# Rebuilding a nanobody's contacts with PrtN, one mutation at a time

The target is the pyocin activator protein PrtN from *Pseudoalteromonas luteoviolacea*; the sequence shown may be one domain of it. The binder is a nanobody, which reaches its target mainly through three loops, CDR1, CDR2 and CDR3. Everything below, structures and outcomes alike, was computed; nothing was measured in an assay.

Target, PrtN: MSAVSGNLPSGSTHSDSGKPDFEKVLVAKYGVLIPPAEVWRVLGYPSHNAYRKAIQKKELPIPVFQINNRKGRFAFSIDVANWMNRIWEEKVTKNI

Starting nanobody: QVQLQESGGGLVQAGGSLRLSCTASGRTSIIGSMGWFRQAPGKEREFVATVIRSGSFTDYADSVKGRFTISRDNAKNTVYLQMNSLKPEDTAVYYCAASKNYFSDKPSRVDYWGQGTQVTVSS

Predicted complex (target, then binder):
């Protein structure tokens, strides 16, 4: 579900359109930072190798980044949620 | 369809400042990032600056770092480019750019372009 949509008056996990509150869902599961071991799964890559190739080709839909003294690349839950909202808008609202 | 409209271009003396604006309209909910490219006569279009929707990521071309600042007002679907300490080599048509994802260098990652606004910096 979305980690918050802006359409509801409170912190519901769904908006008026039935859209999940992707930010709330992601933050509830991961907090504000998605750990490197989970980023590729959350982005829907079929394998870590497919994800690494996408990084190399600069094909990721959001920025991922390194943090000093920590291994791997993180993503912000808000950036993943915004990406999920864009997918939702493209696939769901086009079918109206 | 997303439409981008630039404003704020013009003629300014070297050392001066300008602020460009670009407002997105249409299906703006699918925009993940907005920013600016520029093109001087006889040259290829080059990256200037970008910001993603959350504001968590910005990037600048090396030639403008420290002088230009990009910012975004999501409520107005508008991106701004504050250009300070302008130089004659900043003279170009500035194009607003938007992508469903994000971009930081090649124009091929851009999904939508504005019409461009002329910036002329005289010595």
């Amino acid at each position: 579900m979305s980690a918050v949509s802006g359409n509801l008056p409170s912190g519901s996990t769904h908006s008026d359109s039935g859209k999940p509150d992707f930010e709330k869902v992601l933050v509830a599961k991961y907090g504000v930072l998605i750990p490197p071991a989970e980023v590729w799964r959350v982005l829907g890559y079929p394998s870590h190798n497919a994800y690494r190739k996408a990084i190399q080709k600069k094909e990721l839909p959001i920025p991922v980044f390194q943090i000093n003294n920590r291994k791997g690349r993180f993503a912000f839950s808000i950036d993943v949620a915004n990406w999920m909202n864009r997918i939702w808008e493209e696939k769901v609202t086009k079918n109206i | 369809q997303v439409q981008l409209q630039e404003s704020g271009g013009g003629l300014v003396q070297a050392g001066g400042s300008l602020r460009l604006s670009c407002t997105a309209s249409g299906r703006t909910s699918i925009i993940g990032s907005m920013g600016w490219f520029r093109q001087a006569p006889g040259k290829e279009r080059e990256f200037v600056a970008t910001v993603i929707r959350s504001g968590s990521f910005t990037d600048y071309a090396d030639s403008v770092k420290g002088r230009f600042t990009i910012s975004r007002d999501n409520a107005k679907n508008t991106v701004y480019l504050q250009m300070n300490s302008l130089k004659p080599e900043d003279t170009a048509v500035y194009y607003c750019a938007a992508s469903k994802n994000y971009f930081s260098d090649k124009p091929s990652r851009v999904d939508y372009w504005g019409q461009g606004t002329q910036v002329t910096v005289s010595s």

Residues are numbered straight along each chain as shown, not by an antibody scheme.

## The site and the starting contacts

The site on PrtN has two faces. One is a loop running from Lys58 to Val64, rich in proline and other greasy residues. The other is helical, with Ile78, Asp79, Asn82, Arg86, Glu89 and Glu90, so it is strongly charged.

In the starting model, the binder's CDR2 lay across both. Its Ile52 and Phe57 touched the target's Pro63, Ser54 and Ser56 hydrogen-bonded to Asp79, and Arg53 sat by Asn82 and Arg86. In CDR3, Lys100 formed a salt bridge with Glu90, Tyr102 covered Ile62 and Pro63, Asp105 paired with Lys58, and Arg109 reached the loop's backbone. CDR1 contributed Arg27, bonded to Thr93, and Ser29, against Glu89.

Each candidate below carried one mutation and was compared with the template, meaning the best design so far.

## Valine in place of Arg53

Binding of the nanobody to PrtN, given valine in place of Arg53 in CDR2, was predicted to stay about level, so the template was unchanged. Arg53 had rested on the target's Asn82 with its positive charge uncomfortably near Arg86. Valine made only slight contact with either. Relief from the like charges may have been offset by placing a greasy side chain beside polar ones.

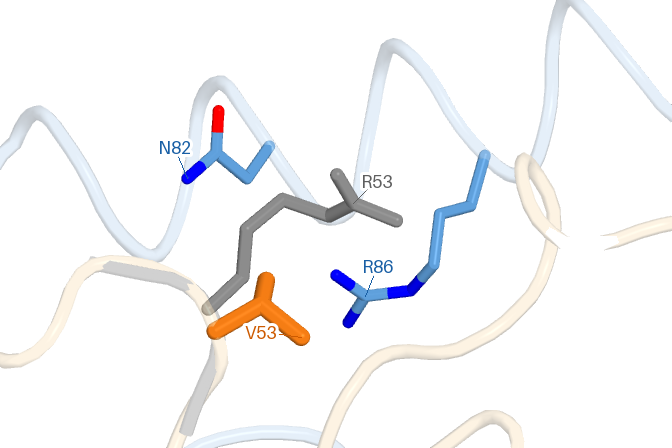
Arg53 (gray) replaced by valine (orange), with the target's Asn82 and Arg86 in blue. Each close-up shows one of several predicted models, with close polar atoms joined by dashes; some don't hold up in repeat predictions, and the text doesn't count them.

## Threonine in place of Ser54

Assuming the binder acquired threonine in place of Ser54 in CDR2, the complex was expected to be about as stable as before. The template stayed put. Ser54 had touched Ile78 and hydrogen-bonded to Asp79; threonine did both and also reached Asn82. Threonine keeps serine's hydroxyl, which probably explains why so little changed.

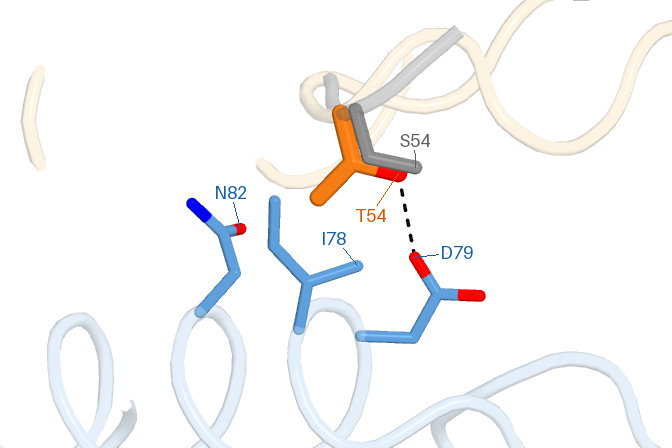
Threonine in place of Ser54, with the target's Ile78, Asp79 and Asn82.

## Glycine in place of Ser29

Under glycine in place of Ser29 in CDR1, the modelled interface became neither clearly stronger nor weaker, and the template was kept. Ser29 had rested against the target's Glu89, a contact that glycine, lacking a side chain, mostly gave up. Nearby, the binder's Ile30 picked up contact with Glu90, which may have compensated.

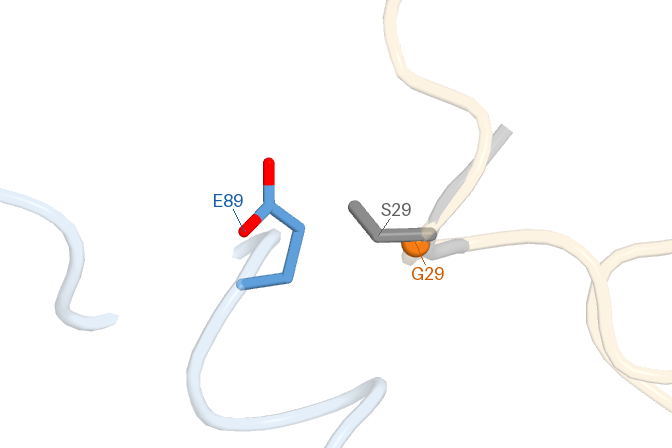
Glycine in place of Ser29, with the target's Glu89.

## Glutamate in place of Ser56

With glutamate in place of Ser56 in CDR2, the binder's hold on PrtN was predicted to loosen greatly, and the candidate was dropped. Ser56 had sat against the target's Phe76 while hydrogen-bonding to Asp79. The model could not place the glutamate version reliably, so its contacts are unknown. A longer, negatively charged side chain facing Asp79 is a plausible problem.

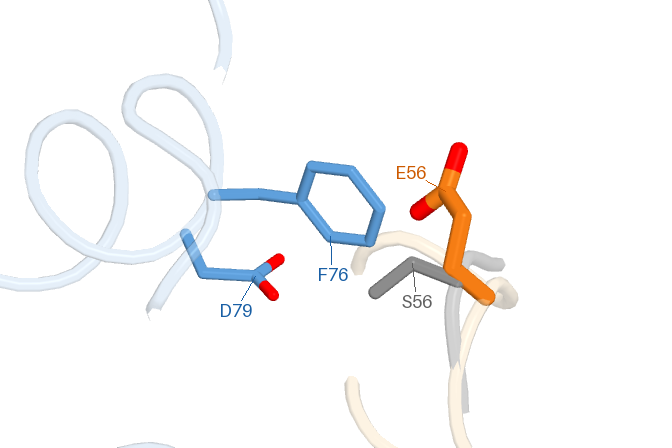
Glutamate in place of Ser56, with the target's Phe76 and Asp79.

## Leucine in place of Ser56

Leucine in place of the same Ser56 was computed to be highly unfavorable for binding, and the template stood. Again there was no trustworthy placement to inspect. Leucine has no charge, so repulsion cannot be the whole story at this position. Both replacements were bulkier than serine, which suggests that space here is limited; leucine also cannot hydrogen-bond to Asp79.

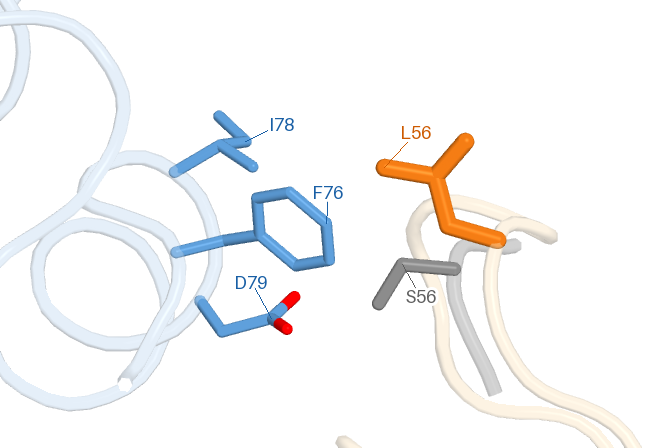
Leucine in place of Ser56, laid onto the earlier design's pose, with the target's Phe76, Ile78 and Asp79.

## Tyrosine in place of Arg109

Binding, given tyrosine in place of Arg109 in CDR3, was predicted to drop, and the mutation was not kept. The arginine side chain had hydrogen-bonded to the target's backbone at Lys58 and Leu60. No dependable pose emerged for tyrosine, so the cause is uncertain, though it is shorter than arginine and carries no charge.

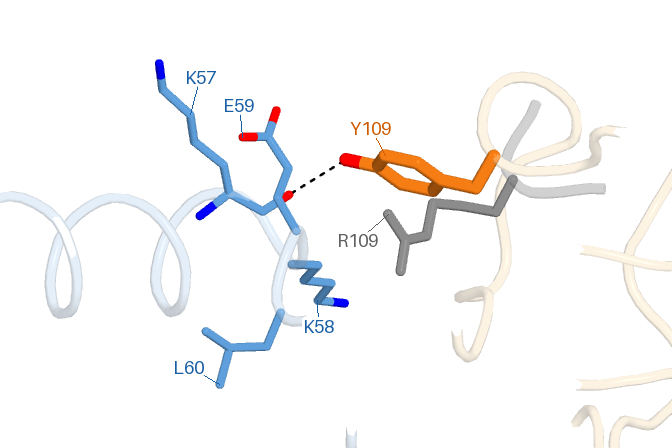
Tyrosine in place of Arg109, with the target's Lys57, Lys58, Glu59 and Leu60.

## Serine in place of Arg53

Assuming the binder acquired serine in place of Arg53, the complex was predicted to be more stable, and Ser53 joined the template. Serine itself only grazed Asn82 and Arg86, much as valine had. Around it, however, Arg27 gained a salt bridge with the target's Glu89, and Ile52 reached Ile62 and Asp79. Like valine, serine removed the clash of charges with Arg86, but its polarity may suit these neighbors better.

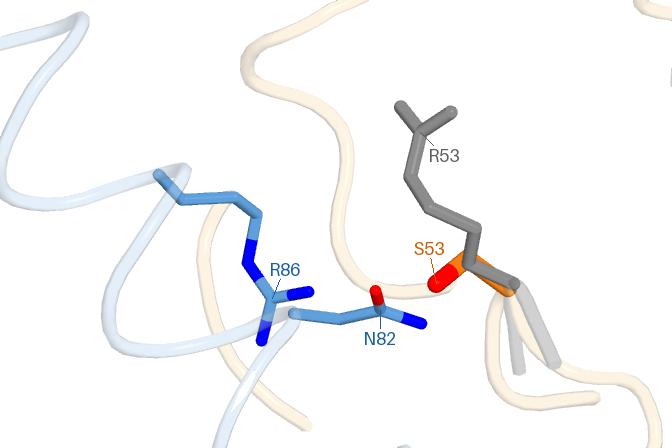
Serine in place of Arg53, with the target's Asn82 and Arg86.

## Tyrosine in place of Ile31

Under tyrosine in place of Ile31 in CDR1, the interface was predicted to become much weaker, and the template was retained. Both side chains made only marginal contact with the target's Arg86. The losses lay elsewhere: Arg27's hydrogen bond to the backbone of Glu89, and Ile52's contact with Ile62. Tyrosine's larger size may have disturbed the loops, but the contacts do not fully account for so large a fall.

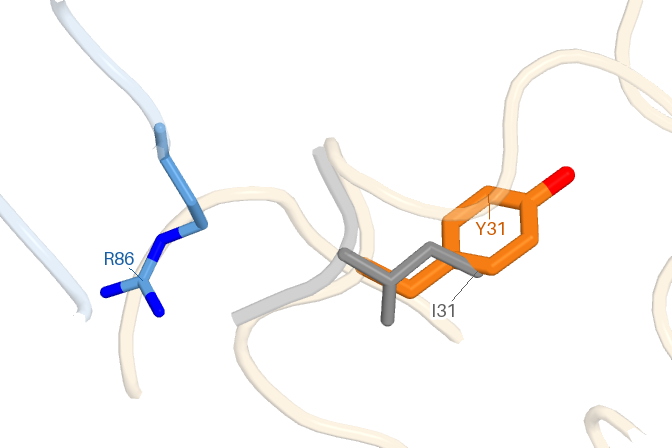
Tyrosine in place of Ile31, with the target's Arg86.

## Tryptophan in place of Phe57

With tryptophan in place of Phe57 in CDR2, the binder's hold was predicted to tighten, and Trp57 was carried forward beside Ser53. Phenylalanine had covered the target's Pro63; tryptophan covered it too and extended to Phe65. Its larger aromatic surface is a likely reason, and the gain came despite the loss of a hydrogen bond from Lys106 to the backbone of the target's Lys57.

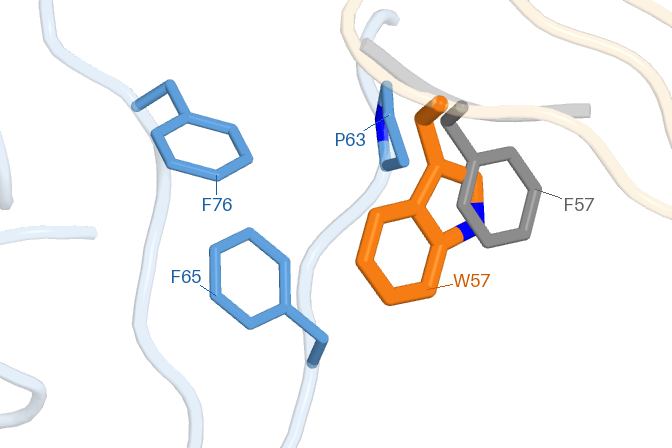
Tryptophan in place of Phe57, with the target's Pro63, Phe65 and Phe76.

## Tryptophan in place of Gly32

Tryptophan in place of Gly32 in CDR1 was computed to be highly unfavorable for binding, so the template did not change. Gly32 had only brushed the target's Arg86. The tryptophan version had no reliable pose, but exchanging the smallest residue for the largest probably left too little room.

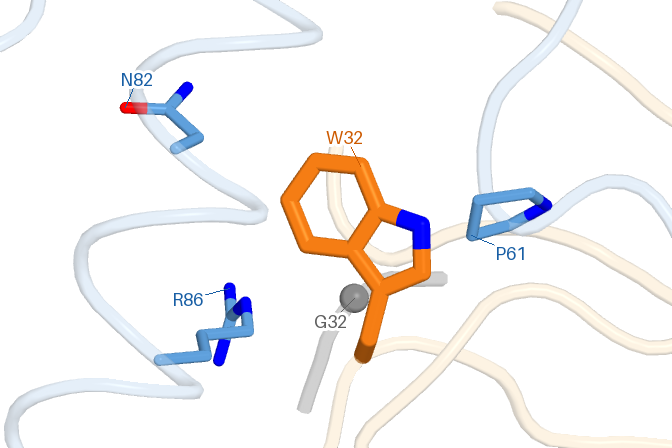
Tryptophan in place of Gly32, with the target's Pro61, Asn82 and Arg86.

## Arginine in place of Ser54

Binding, given arginine in place of Ser54, was predicted to drop, and serine stayed. Arginine kept contact with the target's Ile78 and formed a salt bridge with Asp79, which looks attractive in isolation. Yet Ile52 lost Ile62 and Asp79, and Ser56 lost Phe76. The bulk of arginine may have cost the neighboring residues more than its charge returned.

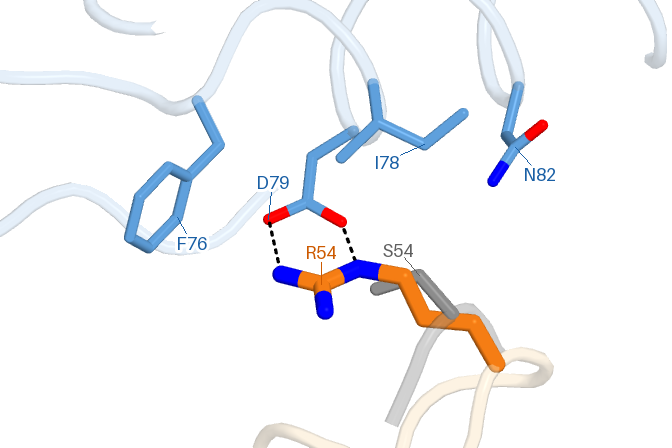
Arginine in place of Ser54, with the target's Phe76, Ile78, Asp79 and Asn82.

## Methionine in place of Ser54

Assuming the binder acquired methionine in place of Ser54, the complex was expected to be far less stable, and the mutation was left out. Methionine touched Asn82 but gave up Ile78 and the hydrogen bond to Asp79. Trp57 gained contacts with Phe76 and Asp79, while Ile52 and Ser56 suffered the same losses as with arginine. Methionine is large like arginine, but has no charge to offer Asp79.

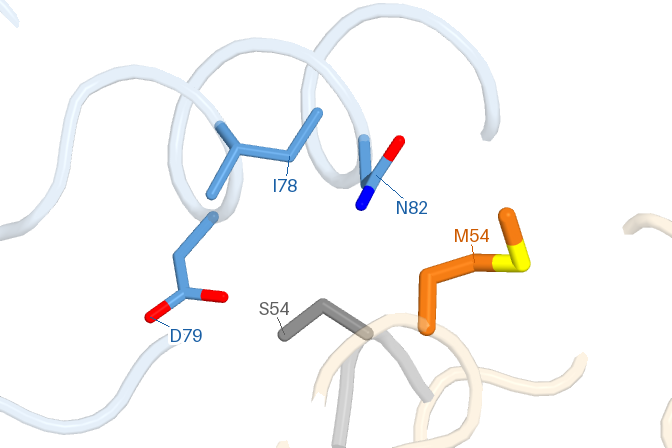
Methionine in place of Ser54, with the target's Ile78, Asp79 and Asn82.

## Arginine in place of Lys100

Under arginine in place of Lys100 in CDR3, the modelled interface became neither clearly stronger nor weaker, and lysine remained. Both residues made a salt bridge with the target's Glu90 and a hydrogen bond from their own backbone to Arg86. Preserving the positive charge seems to have preserved the interaction.

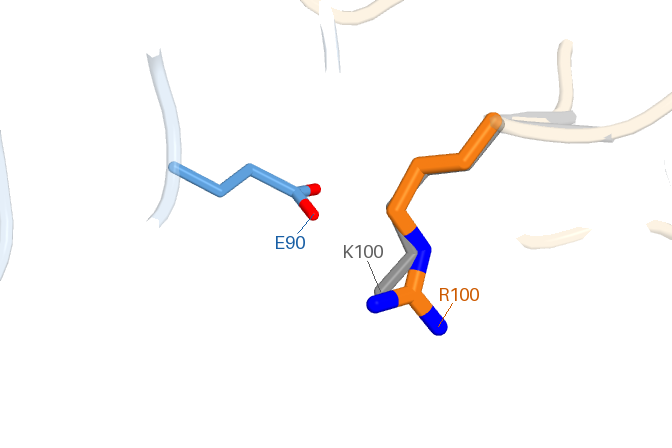
Arginine in place of Lys100, with the target's Glu90.

## Leucine in place of Ile52

With leucine in place of Ile52 in CDR2, the binder's hold was predicted to loosen greatly, and isoleucine was kept. Ile52 had touched the target's Ile62, Pro63 and Asp79; leucine held only Pro63. Ser54 also lost Ile78, and Ser56 lost Phe76. The two side chains are equally greasy and equal in size, so the difference in shape is the likeliest cause.

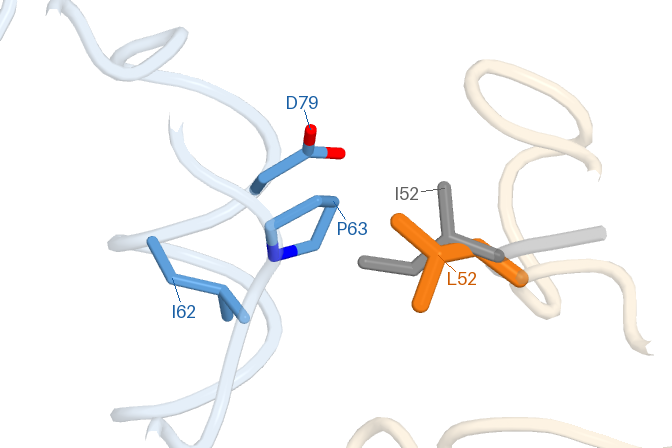
Leucine in place of Ile52, with the target's Ile62, Pro63 and Asp79.

## Arginine in place of Trp57

Arginine in place of Trp57 was computed to be favorable for binding, and Arg57 entered the template alongside Ser53. It gave up Phe65 but stayed on Pro63, and its side chain hydrogen-bonded to the backbone of the target's Val64. Lys106 also regained its bond to the backbone of Lys57. Arginine can lie along a greasy surface and still hydrogen-bond, which may be its advantage over either aromatic residue.

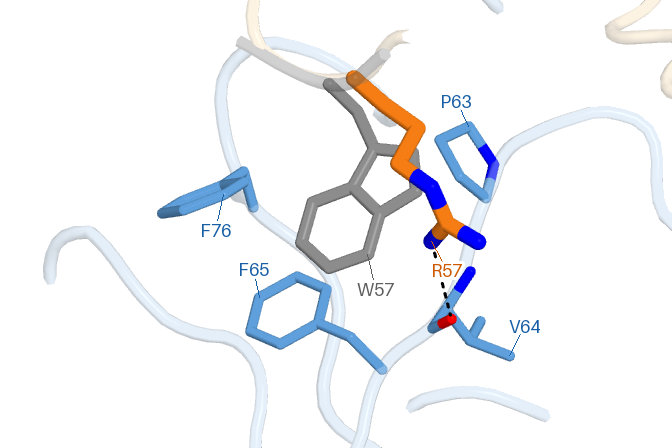
Arginine in place of Trp57, with the target's Pro63, Val64, Phe65 and Phe76.

## Leucine in place of Tyr102

Binding, given leucine in place of Tyr102 in CDR3, was predicted to drop sharply, and tyrosine stayed. Leucine still covered the target's Pro61, Ile62 and Pro63, but the backbone-to-backbone hydrogen bond with Pro61 was gone. Arg27, Ile52 and Ser54 each lost a contact as well. Greasy contact alone was evidently not enough in the model; the missing aromatic ring may matter.

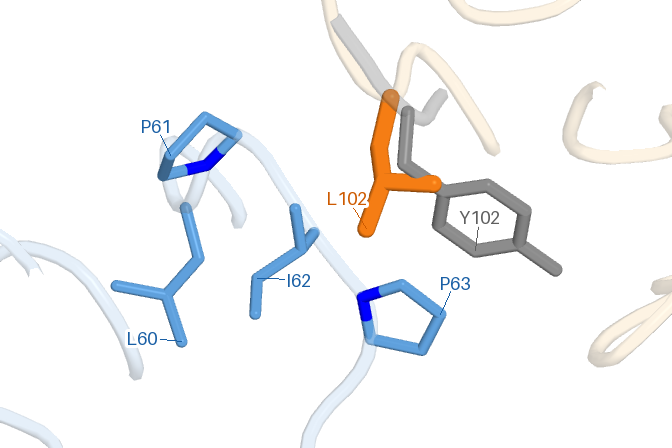
Leucine in place of Tyr102, with the target's Leu60, Pro61, Ile62 and Pro63.

## Aspartate in place of Ser29

Assuming the binder acquired aspartate in place of Ser29, the complex was predicted to be far less stable, and the template held. By this stage Ser29 only skimmed Arg86 and Glu89. Aspartate put a negative charge close to the negative Glu89, and Arg27 lost its contact with Thr93. Repulsion is the natural inference, consistent with uncharged glycine having been tolerated here.

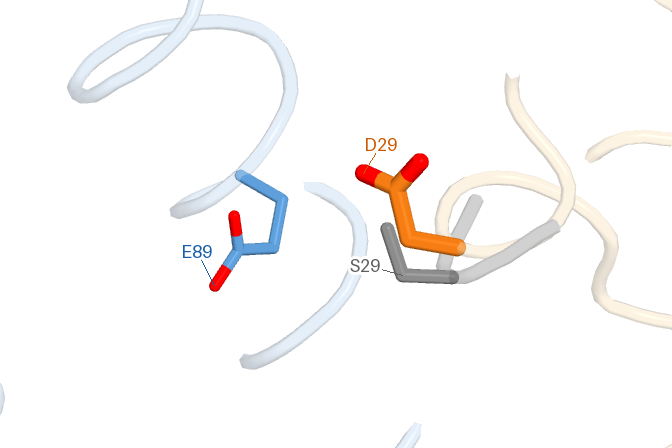
Aspartate in place of Ser29, with the target's Glu89.

## Aspartate in place of Ser53

Under aspartate in place of Ser53, the interface was predicted to become stronger, and Asp53 was carried forward with Arg57. Where serine had barely met the target, aspartate formed a salt bridge with Arg86 and a hydrogen bond with Asn82. It also sat near the like-charged Asp79, and Ile52 lost its contact there. Opposite charge facing Arg86 probably outweighed those costs.

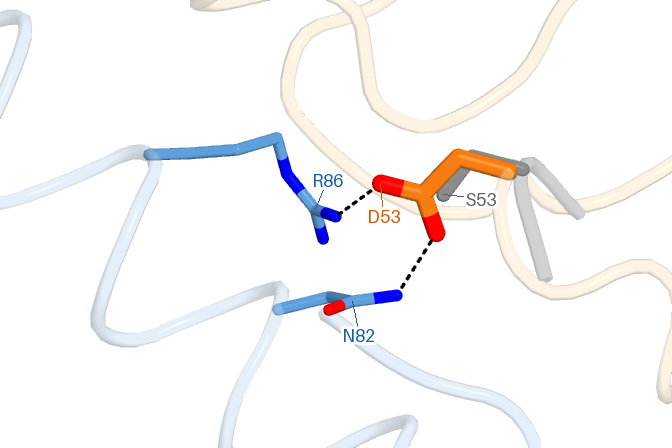
Aspartate in place of Ser53, with the target's Asn82 and Arg86.

## The final design

The best design overall differed from the start at two CDR2 positions, with aspartate in place of Arg53 and arginine in place of Phe57. It was predicted to bind far better than the starting nanobody, and its modelled interface was confident.

Final nanobody: QVQLQESGGGLVQAGGSLRLSCTASGRTSIIGSMGWFRQAPGKEREFVATVIDSGSRTDYADSVKGRFTISRDNAKNTVYLQMNSLKPEDTAVYYCAASKNYFSDKPSRVDYWGQGTQVTVSS

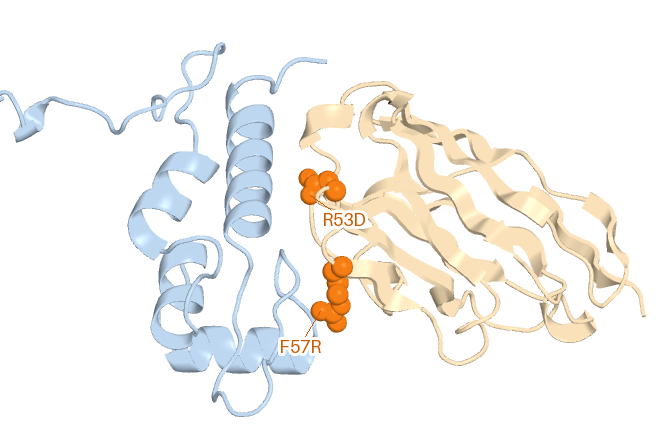
The whole final complex, with PrtN in pale blue, the nanobody in pale orange, and the side chains that differ from the start as orange spheres.

## What this target wants from a binder

The predictions favor a binder that matches the charges on PrtN's helical face and lies snugly on its proline-rich loop. Opposite Arg86 and Asn82, position 53 favors a negative side chain: aspartate ranked above serine, which ranked above arginine, while valine brought no clear gain over arginine. Near Glu90, position 100 wants a positive charge, and lysine and arginine served about equally. Beside Glu89, position 29 should stay small and uncharged, since aspartate fared badly.

Against Asp79, positions 54 and 56 favor small hydroxyl side chains. Threonine was tolerated at 54, but larger replacements lost ground at both positions, even the arginine that gained a salt bridge.

Along the loop, position 57 favors reach combined with hydrogen bonding, as arginine provides, with tryptophan second and phenylalanine third. Position 52 prefers isoleucine to leucine, position 102 prefers tyrosine to leucine, and position 109 prefers arginine to tyrosine. Asp105 and Lys106 also appear to help through their contacts with Lys58 and Lys57, but neither was varied, so their value is untested even in the model.

The main things to avoid are negative charge near Glu89, bulk at positions 54 and 56, and large aromatic residues at positions 31 and 32 in CDR1. A new contact is no guarantee of improvement: several candidates gained or kept one locally while neighboring residues lost theirs.